Editing a minibinder against the ATP synthase epsilon chain

The starting design was a helical minibinder of 78 residues, modelled with its first and third helices lying across the strands and adjoining loops of its target, the ATP synthase epsilon chain from Mycoplasmatota. All structures and binding effects described here were computed, and none was measured.

Target sequence: MANNKTHLTITTPTKVFYEGMVNIVTLKTPNGYIGLQANKSPFFSNIEIGNLYINSEKDKDFQRCAIGGGLVYADSQRVNIITDDIVYFKDIDLSRANRDKEWALEQMQIHQNSNSKFSLEIKLKKALSKIEAYNEINKK

Starting binder sequence: QEKKEIEKAIQFLKRFLEKALKEKGYNKEFREELKELLNEAQGFDPSSEDFEEAIAEFIDRLERLIRRRKKLLEKINQ

On binder helix 1, Ala9, Phe12 and Leu13 gathered around target Leu71, while Phe16 lay against target Thr12, Pro13, Ile82 and Thr83. On helix 3, Phe51 and Ile55 met target Phe44, and Ile59 covered target Leu71, Asn80 and Ile82. Around this largely nonpolar core, binder Lys19, Asp60 and Arg67 formed salt bridges with target Asp84, Arg78 and Glu19, respectively. All edits were to the binder, and each variant was compared with its parent, the best design up to that point.

1. The combination of p.Ala9Val, p.Leu13Arg and p.Phe51Tyr was predicted to weaken binding. Val9 kept alanine's contacts with target Phe44 and Leu71, but Arg13 lost leucine's hold on Leu71, and Tyr51 only grazed Phe44. Replacing a hydrophobic contact with a charged side chain was a plausible cause, although the edits were not separated. The starting design remained the parent.

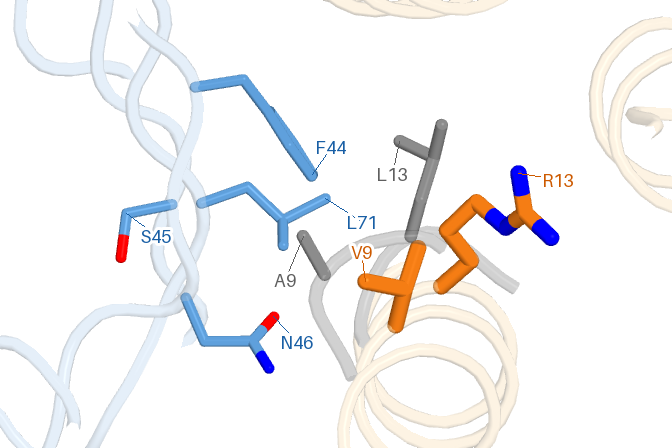
The p.Ala9Val and p.Leu13Arg edits near target Phe44 and Leu71, with old side chains in gray, new ones in orange and target residues in blue. Only one of the repeated predictions is pictured each time, with dashes for its possible hydrogen bonds; the text follows the consensus of the predictions, so the two can differ.

2. Together, p.Ala9Leu, p.Phe16Ser and p.Arg67Leu were computed to be strongly unfavorable. No reliable bound arrangement emerged, so only the old contacts offered clues. Serine could hardly fill the space that Phe16 occupied between target Pro13 and Ile82, and Leu67 could not form a salt bridge with target Glu19. Either loss, or the added bulk at binder position 9, may have contributed.

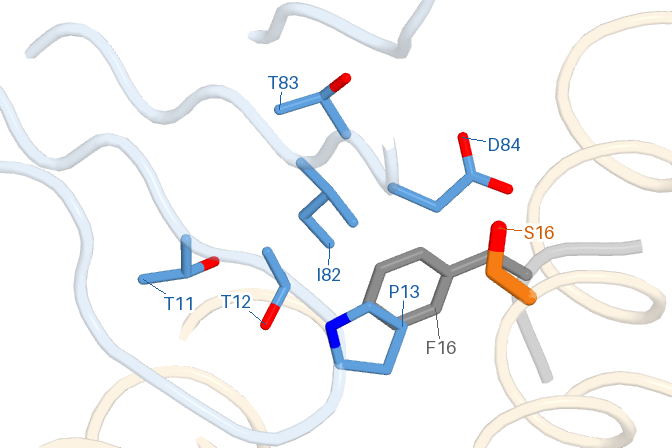
The p.Phe16Ser edit beside target Thr12, Pro13, Ile82 and Thr83.

3. With p.Ala9Ile alone, predicted affinity was essentially unchanged, and the edit was not kept. Isoleucine touched target Phe44 and Leu71, just as alanine had. The site apparently had room for a branched nonpolar side chain without rewarding it, which made valine a less likely culprit in the first variant.

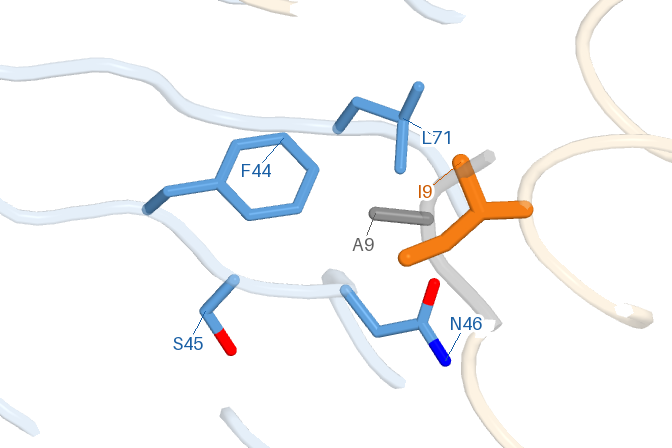
The p.Ala9Ile edit with target Phe44, Ser45, Asn46 and Leu71.

4. At the same position, p.Ala9Asn was predicted to destabilize the complex. Asparagine still lay against target Phe44 and Leu71, but gained no hydrogen bond to the target. Since isoleucine had fitted, polarity was a likelier problem than size: an amide gives up water on burial, and these nonpolar side chains offer no replacement partners.

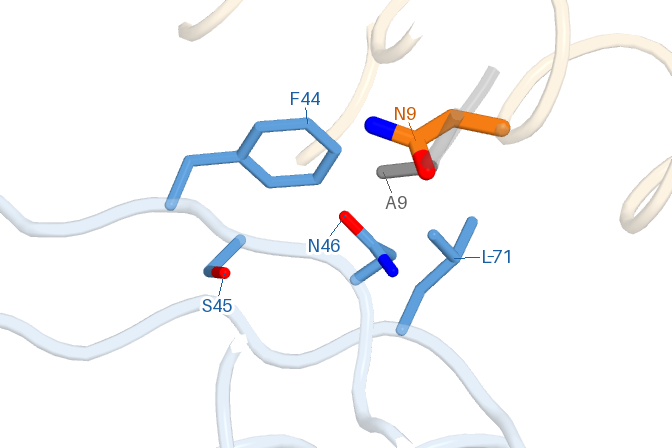
The p.Ala9Asn edit near target Phe44 and Leu71.

5. On helix 3, p.Ala56Gly was computed to be favorable, and this variant became the parent. Alanine had rested on target Tyr73, whereas glycine only brushed Tyr73 and Arg78. Elsewhere, binder Glu52 gained contact with target Phe44, and binder Lys19 with target Pro13. Removing the methyl group may have let the helix settle differently, but the local contacts did not explain the gain.

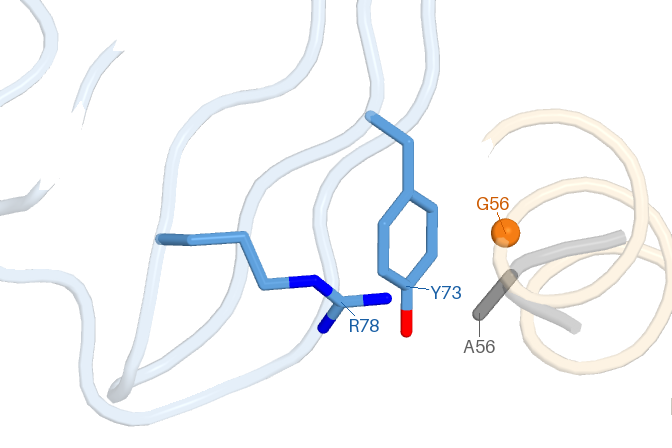
The p.Ala56Gly edit beside target Tyr73 and Arg78.

6. The edits p.Phe16Tyr, p.Asp60Gln and p.Arg67Gln were together predicted to strengthen binding, and all were carried forward. Tyr16 preserved the ring's contacts with target Thr12, Pro13, Ile82 and Thr83, while adding hydrogen bonds to the target's Thr11 side chain and the backbone of Thr11 and Thr12. Both glutamines gave up salt bridges: Gln60 simply leaned on target Arg78, and Gln67 hydrogen-bonded to target Glu19 while staying against Val16. A hydroxyl that finds partners without displacing its ring is an attractive explanation, but no variant isolated that edit.

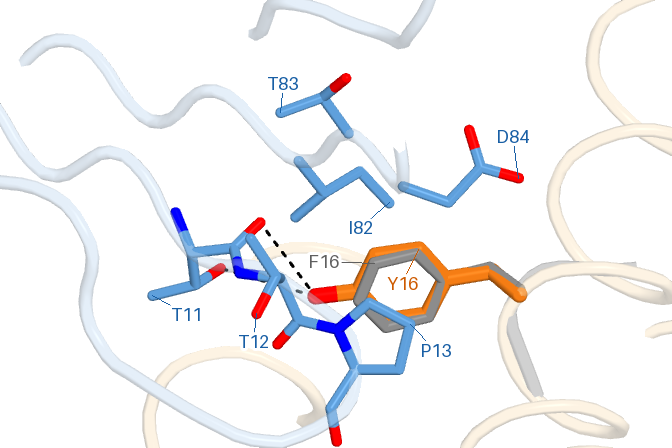
The p.Phe16Tyr edit among target Thr11, Thr12, Pro13 and Ile82.

7. For p.Glu5Gln, near the start of helix 1, predicted affinity was much lower. In the parent, Glu5 hydrogen-bonded to target Asn46, including through a backbone group, despite sitting near the like charge of target Glu48. Gln5 stayed against target Pro30 but bonded to Ser45 instead, and binder Ala9 lost target Leu71. The Asn46 bonds seemed to be worth more than any relief from charge repulsion.

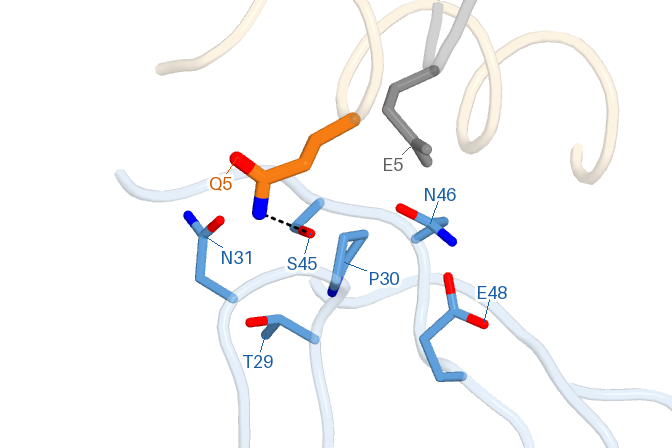
The p.Glu5Gln edit with target Pro30, Ser45, Asn46 and Glu48.

8. The single edit p.Leu13Tyr was predicted to weaken binding greatly. Tyrosine retained target Leu71 and also reached Ile82, but binder Lys8 came away from target Asn46, and binder Ile66 from target Pro13. Those distant losses suggested that the larger ring disturbed the seating of both helices, and its hydroxyl found no partner on the target.

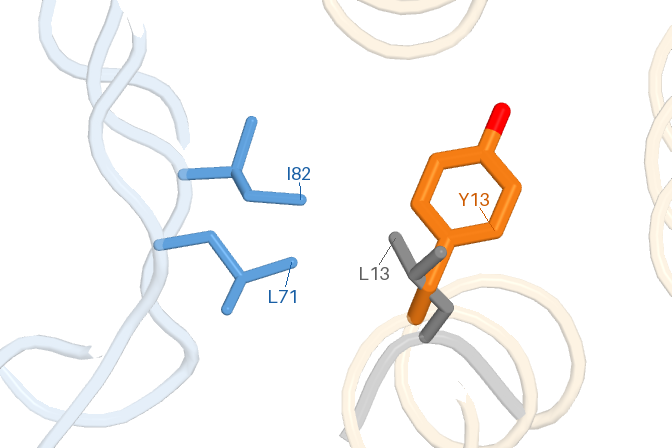
The p.Leu13Tyr edit next to target Leu71 and Ile82.

9. Toward the end of helix 3, p.Ile66Arg was computed to be highly unfavorable. Isoleucine had lain against target Pro13 and Lys15. Arginine kept the Pro13 contact and hydrogen-bonded to the target backbone at Thr12 and Pro13, but no longer touched Lys15. Farther away, binder Glu5 lost its backbone bond with target Asn46, and binder Lys8 its salt bridge with target Glu48. The new bonds probably could not repay these losses and the cost of partly burying a charge.

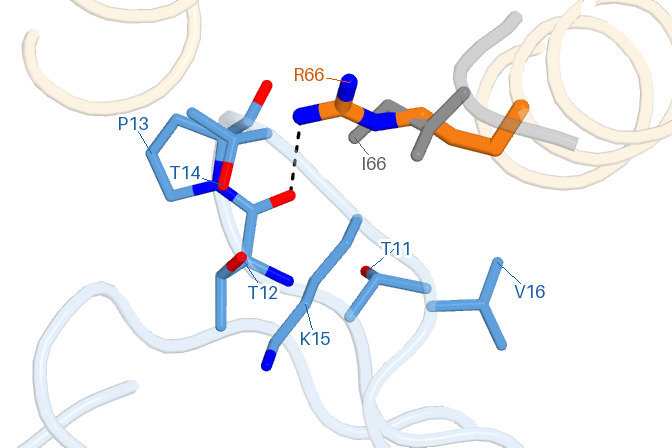
The p.Ile66Arg edit alongside target Thr12, Pro13, Thr14 and Lys15.

10. A variant carrying p.Ala20Val, p.Glu52Arg and p.Leu62Phe was predicted to destabilize the complex severely. Val20 still met target Pro13, and Phe62 made fuller contact with target Ile82 than leucine had. Arg52 touched target Pro42 instead of Phe44, while binder Glu5 lost its hydrogen bonds with target Asn46. All the new side chains were larger and may have shifted the binder, but none could be blamed individually.

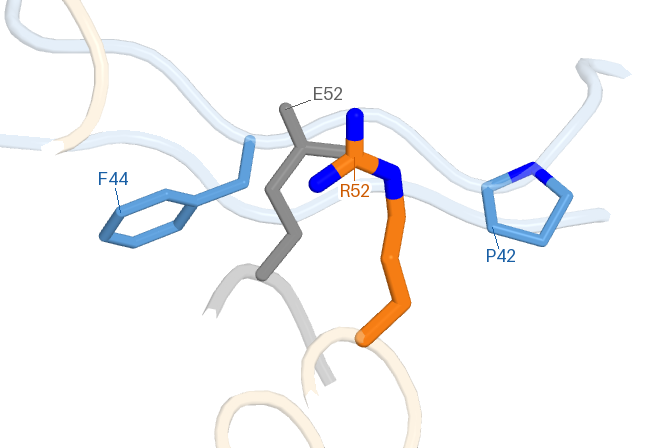
The p.Glu52Arg edit near target Pro42 and Phe44.

11. The edit p.Lys19Leu was computed to be about neutral and was not adopted. Leucine kept lysine's contacts with target Pro13 and Asp84 but gave up the salt bridge to Asp84. That ion pair apparently offered little net advantage, as is common where water competes for both charges.

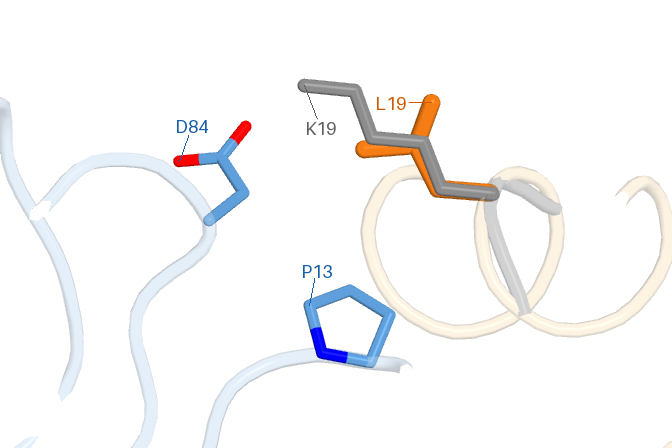
The p.Lys19Leu edit with target Pro13 and Asp84.

12. Predicted affinity stayed about the same with p.Ile55Leu, so the parent kept isoleucine. Both isomers rested against target Phe44, and no other contacts changed. At this size and hydrophobicity, the position of the branch seemed unimportant.

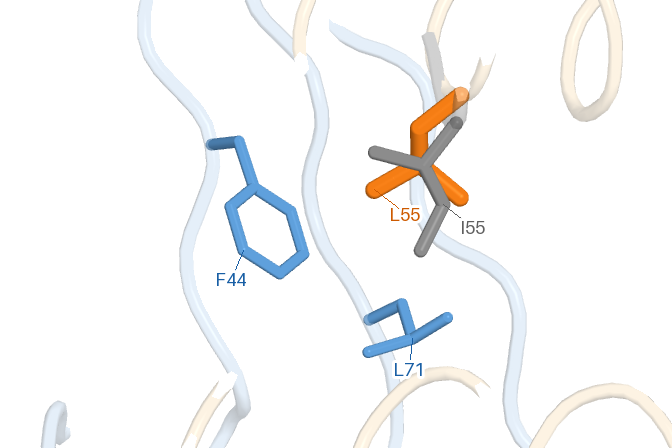
The p.Ile55Leu edit beside target Phe44 and Leu71.

13. Back on helix 1, p.Phe12Thr was predicted to weaken binding sharply. Phenylalanine had spanned target Gly70, Leu71, Ile82 and Thr83. Threonine hydrogen-bonded to target Asn46 but no longer reached Ile82 or Thr83, and binder Glu5 lost its own bonds to Asn46. A glycine in a strand leaves an open surface that an aromatic ring covers well, and threonine was probably too small for that job.

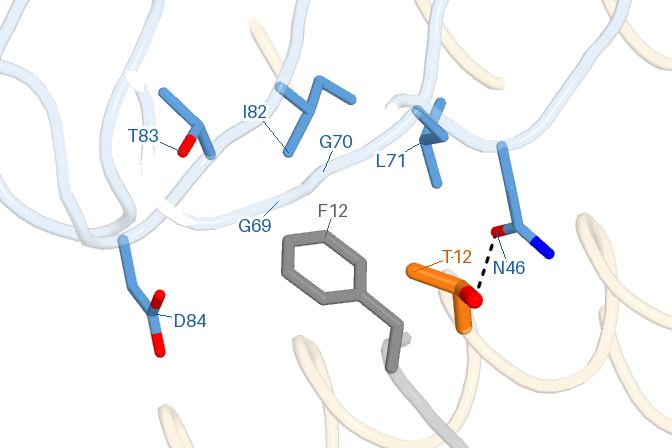
The p.Phe12Thr edit among target Asn46, Gly70, Leu71 and Ile82.

14. With p.Gln60Phe, the predicted stability of the complex was largely unchanged, and the parent stood. The ring lay against target Arg78 as glutamine had, and binder Ile66 picked up target Thr11. Similar results from an amide and an aromatic ring suggested a permissive position.

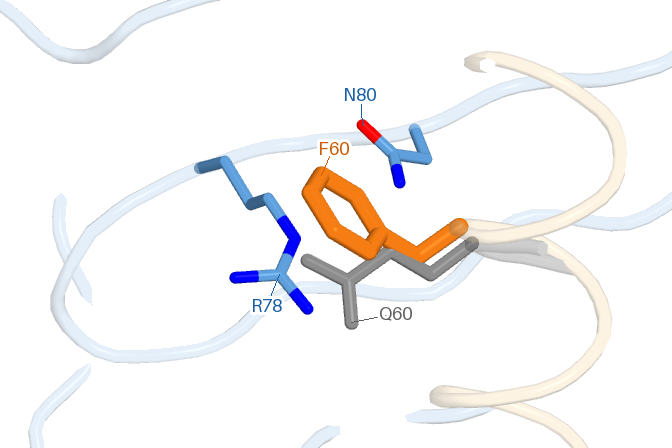
The p.Gln60Phe edit next to target Arg78 and Asn80.

15. The variant with p.Ile55Trp had far lower predicted affinity. Tryptophan kept target Phe44 and extended to Leu71, but binder Leu13 and Ile59 both lost contact with that leucine. Given that leucine had been tolerated at position 55, the likely fault was bulk, with the indole crowding out its own neighbors.

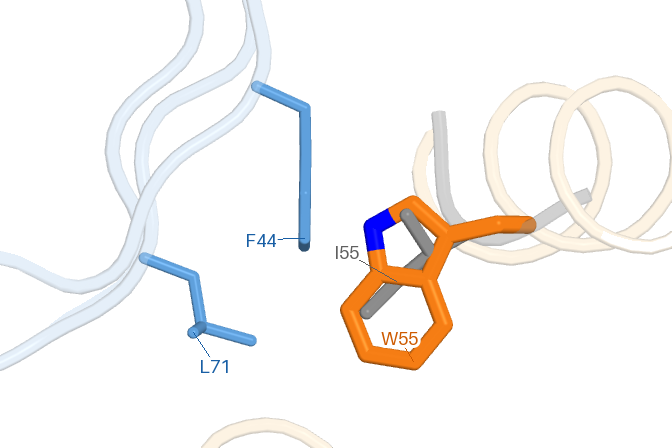
The p.Ile55Trp edit with target Phe44 and Leu71.

16. Combining p.Glu5Arg, p.Lys19Arg and p.Gln67Tyr was computed to be very unfavorable. Arg5 lay along target Pro30, Phe43 and Ser45, hydrogen-bonding to Ser45 in place of Asn46. Arg19 preserved the salt bridge to target Asp84, whereas Tyr67 lost target Val16 and Glu19 and found no lasting replacement. The switch at position 5 echoed p.Glu5Gln, making it a reasonable suspect, though not an isolated cause.

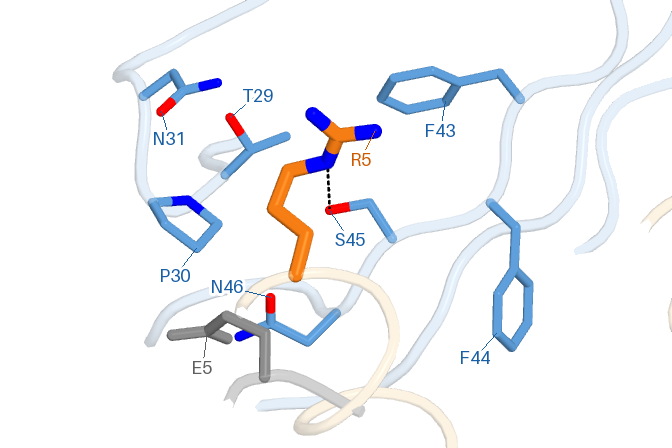
The p.Glu5Arg edit near target Pro30, Phe43, Ser45 and Asn46.

17. On its own, p.Glu63Gln was predicted to stabilize the complex, and it was carried forward. Glutamate had touched only target Thr9. Glutamine hydrogen-bonded to the target backbone at Thr9 and Ile81 and to the Thr11 side chain, while also nestling against Asn80 and Ile82. An amide can donate hydrogen bonds to backbone carbonyls, which a carboxylate cannot, and it is cheaper to bury. That probably let a side chain of nearly identical shape settle against the strands.

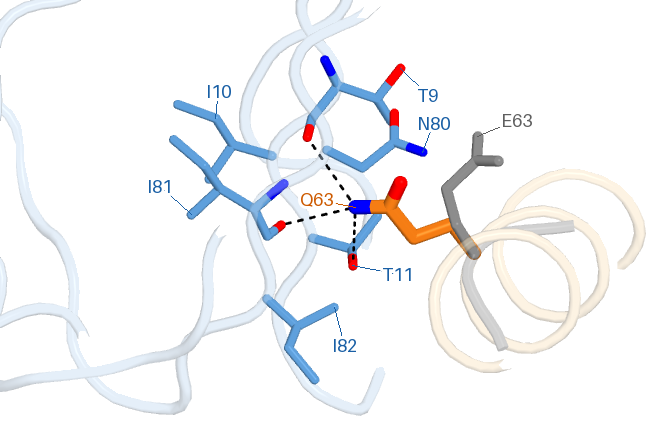
The p.Glu63Gln edit among target Thr9, Thr11, Asn80, Ile81 and Ile82.

18. With p.Ala20Gly, p.Glu23Asp and p.Glu52Tyr together, predicted affinity was much lower. Gly20 lost target Pro13, and the shorter Asp23, in a binder loop, scarcely reached target Thr14. Tyr52 spread over target Pro42, Phe43 and Phe44, but binder Glu5 lost its bonds with target Asn46. Trimming one end of the interface while enlarging the other may have tilted the binder, although each edit's share was unresolved.

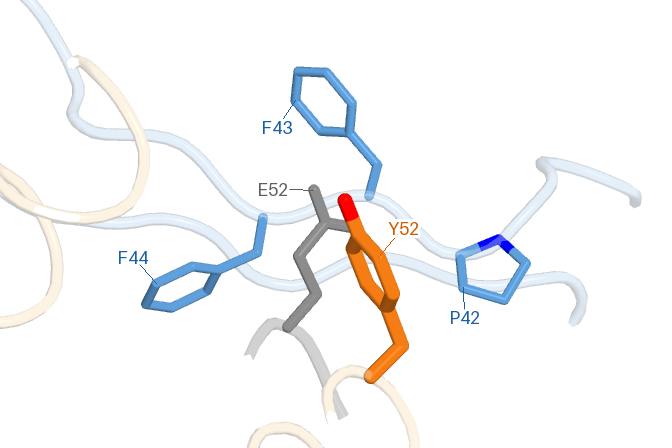
The p.Glu52Tyr edit beside target Pro42, Phe43 and Phe44.

The best design overall was variant 17, which carried p.Phe16Tyr, p.Ala56Gly, p.Asp60Gln, p.Glu63Gln and p.Arg67Gln. Its predicted affinity was far higher than that of the starting design, and its interface was modelled with confidence.

Final binder sequence: QEKKEIEKAIQFLKRYLEKALKEKGYNKEFREELKELLNEAQGFDPSSEDFEEAIGEFIQRLQRLIQRRKKLLEKINQ

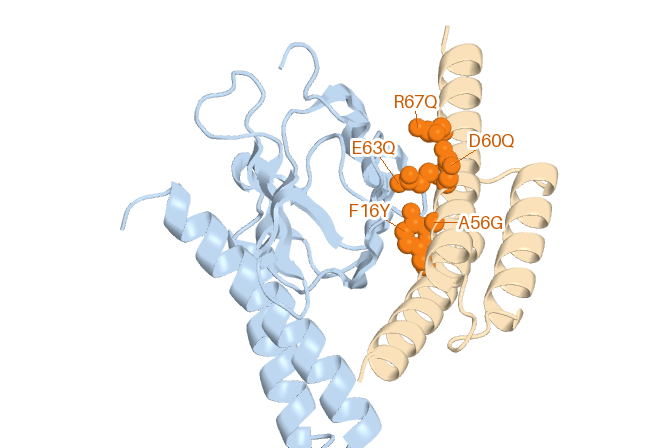
The whole final complex, with the target in pale blue, the binder in pale orange and side chains that differ from the start as orange spheres.

Against this target, the predictions favored a closely fitted nonpolar core over target Phe44, Gly70, Leu71 and Ile82. On the binder, that meant an aromatic ring at 12, medium aliphatic side chains at 13 and 55, and alanine or isoleucine at 9, supported by the unedited Ile59. Glycine was preferred to alanine at 56.

Around that core, they favored well-placed hydrogen bonds: binder Glu5 with target Asn46, binder Gln63 with target Thr9, Thr11 and Ile81, and probably binder Tyr16 with target Thr11 and Thr12. Binder positions 19 and 60 were more forgiving, and the starting salt bridges appeared dispensable. The predictions disfavored large rings at 13 or 55, a polar amide at 9, a small side chain at 12, arginine in place of Ile66, and changes that pulled Glu5 off target Asn46. Extra local contacts seldom helped when they cost established ones elsewhere.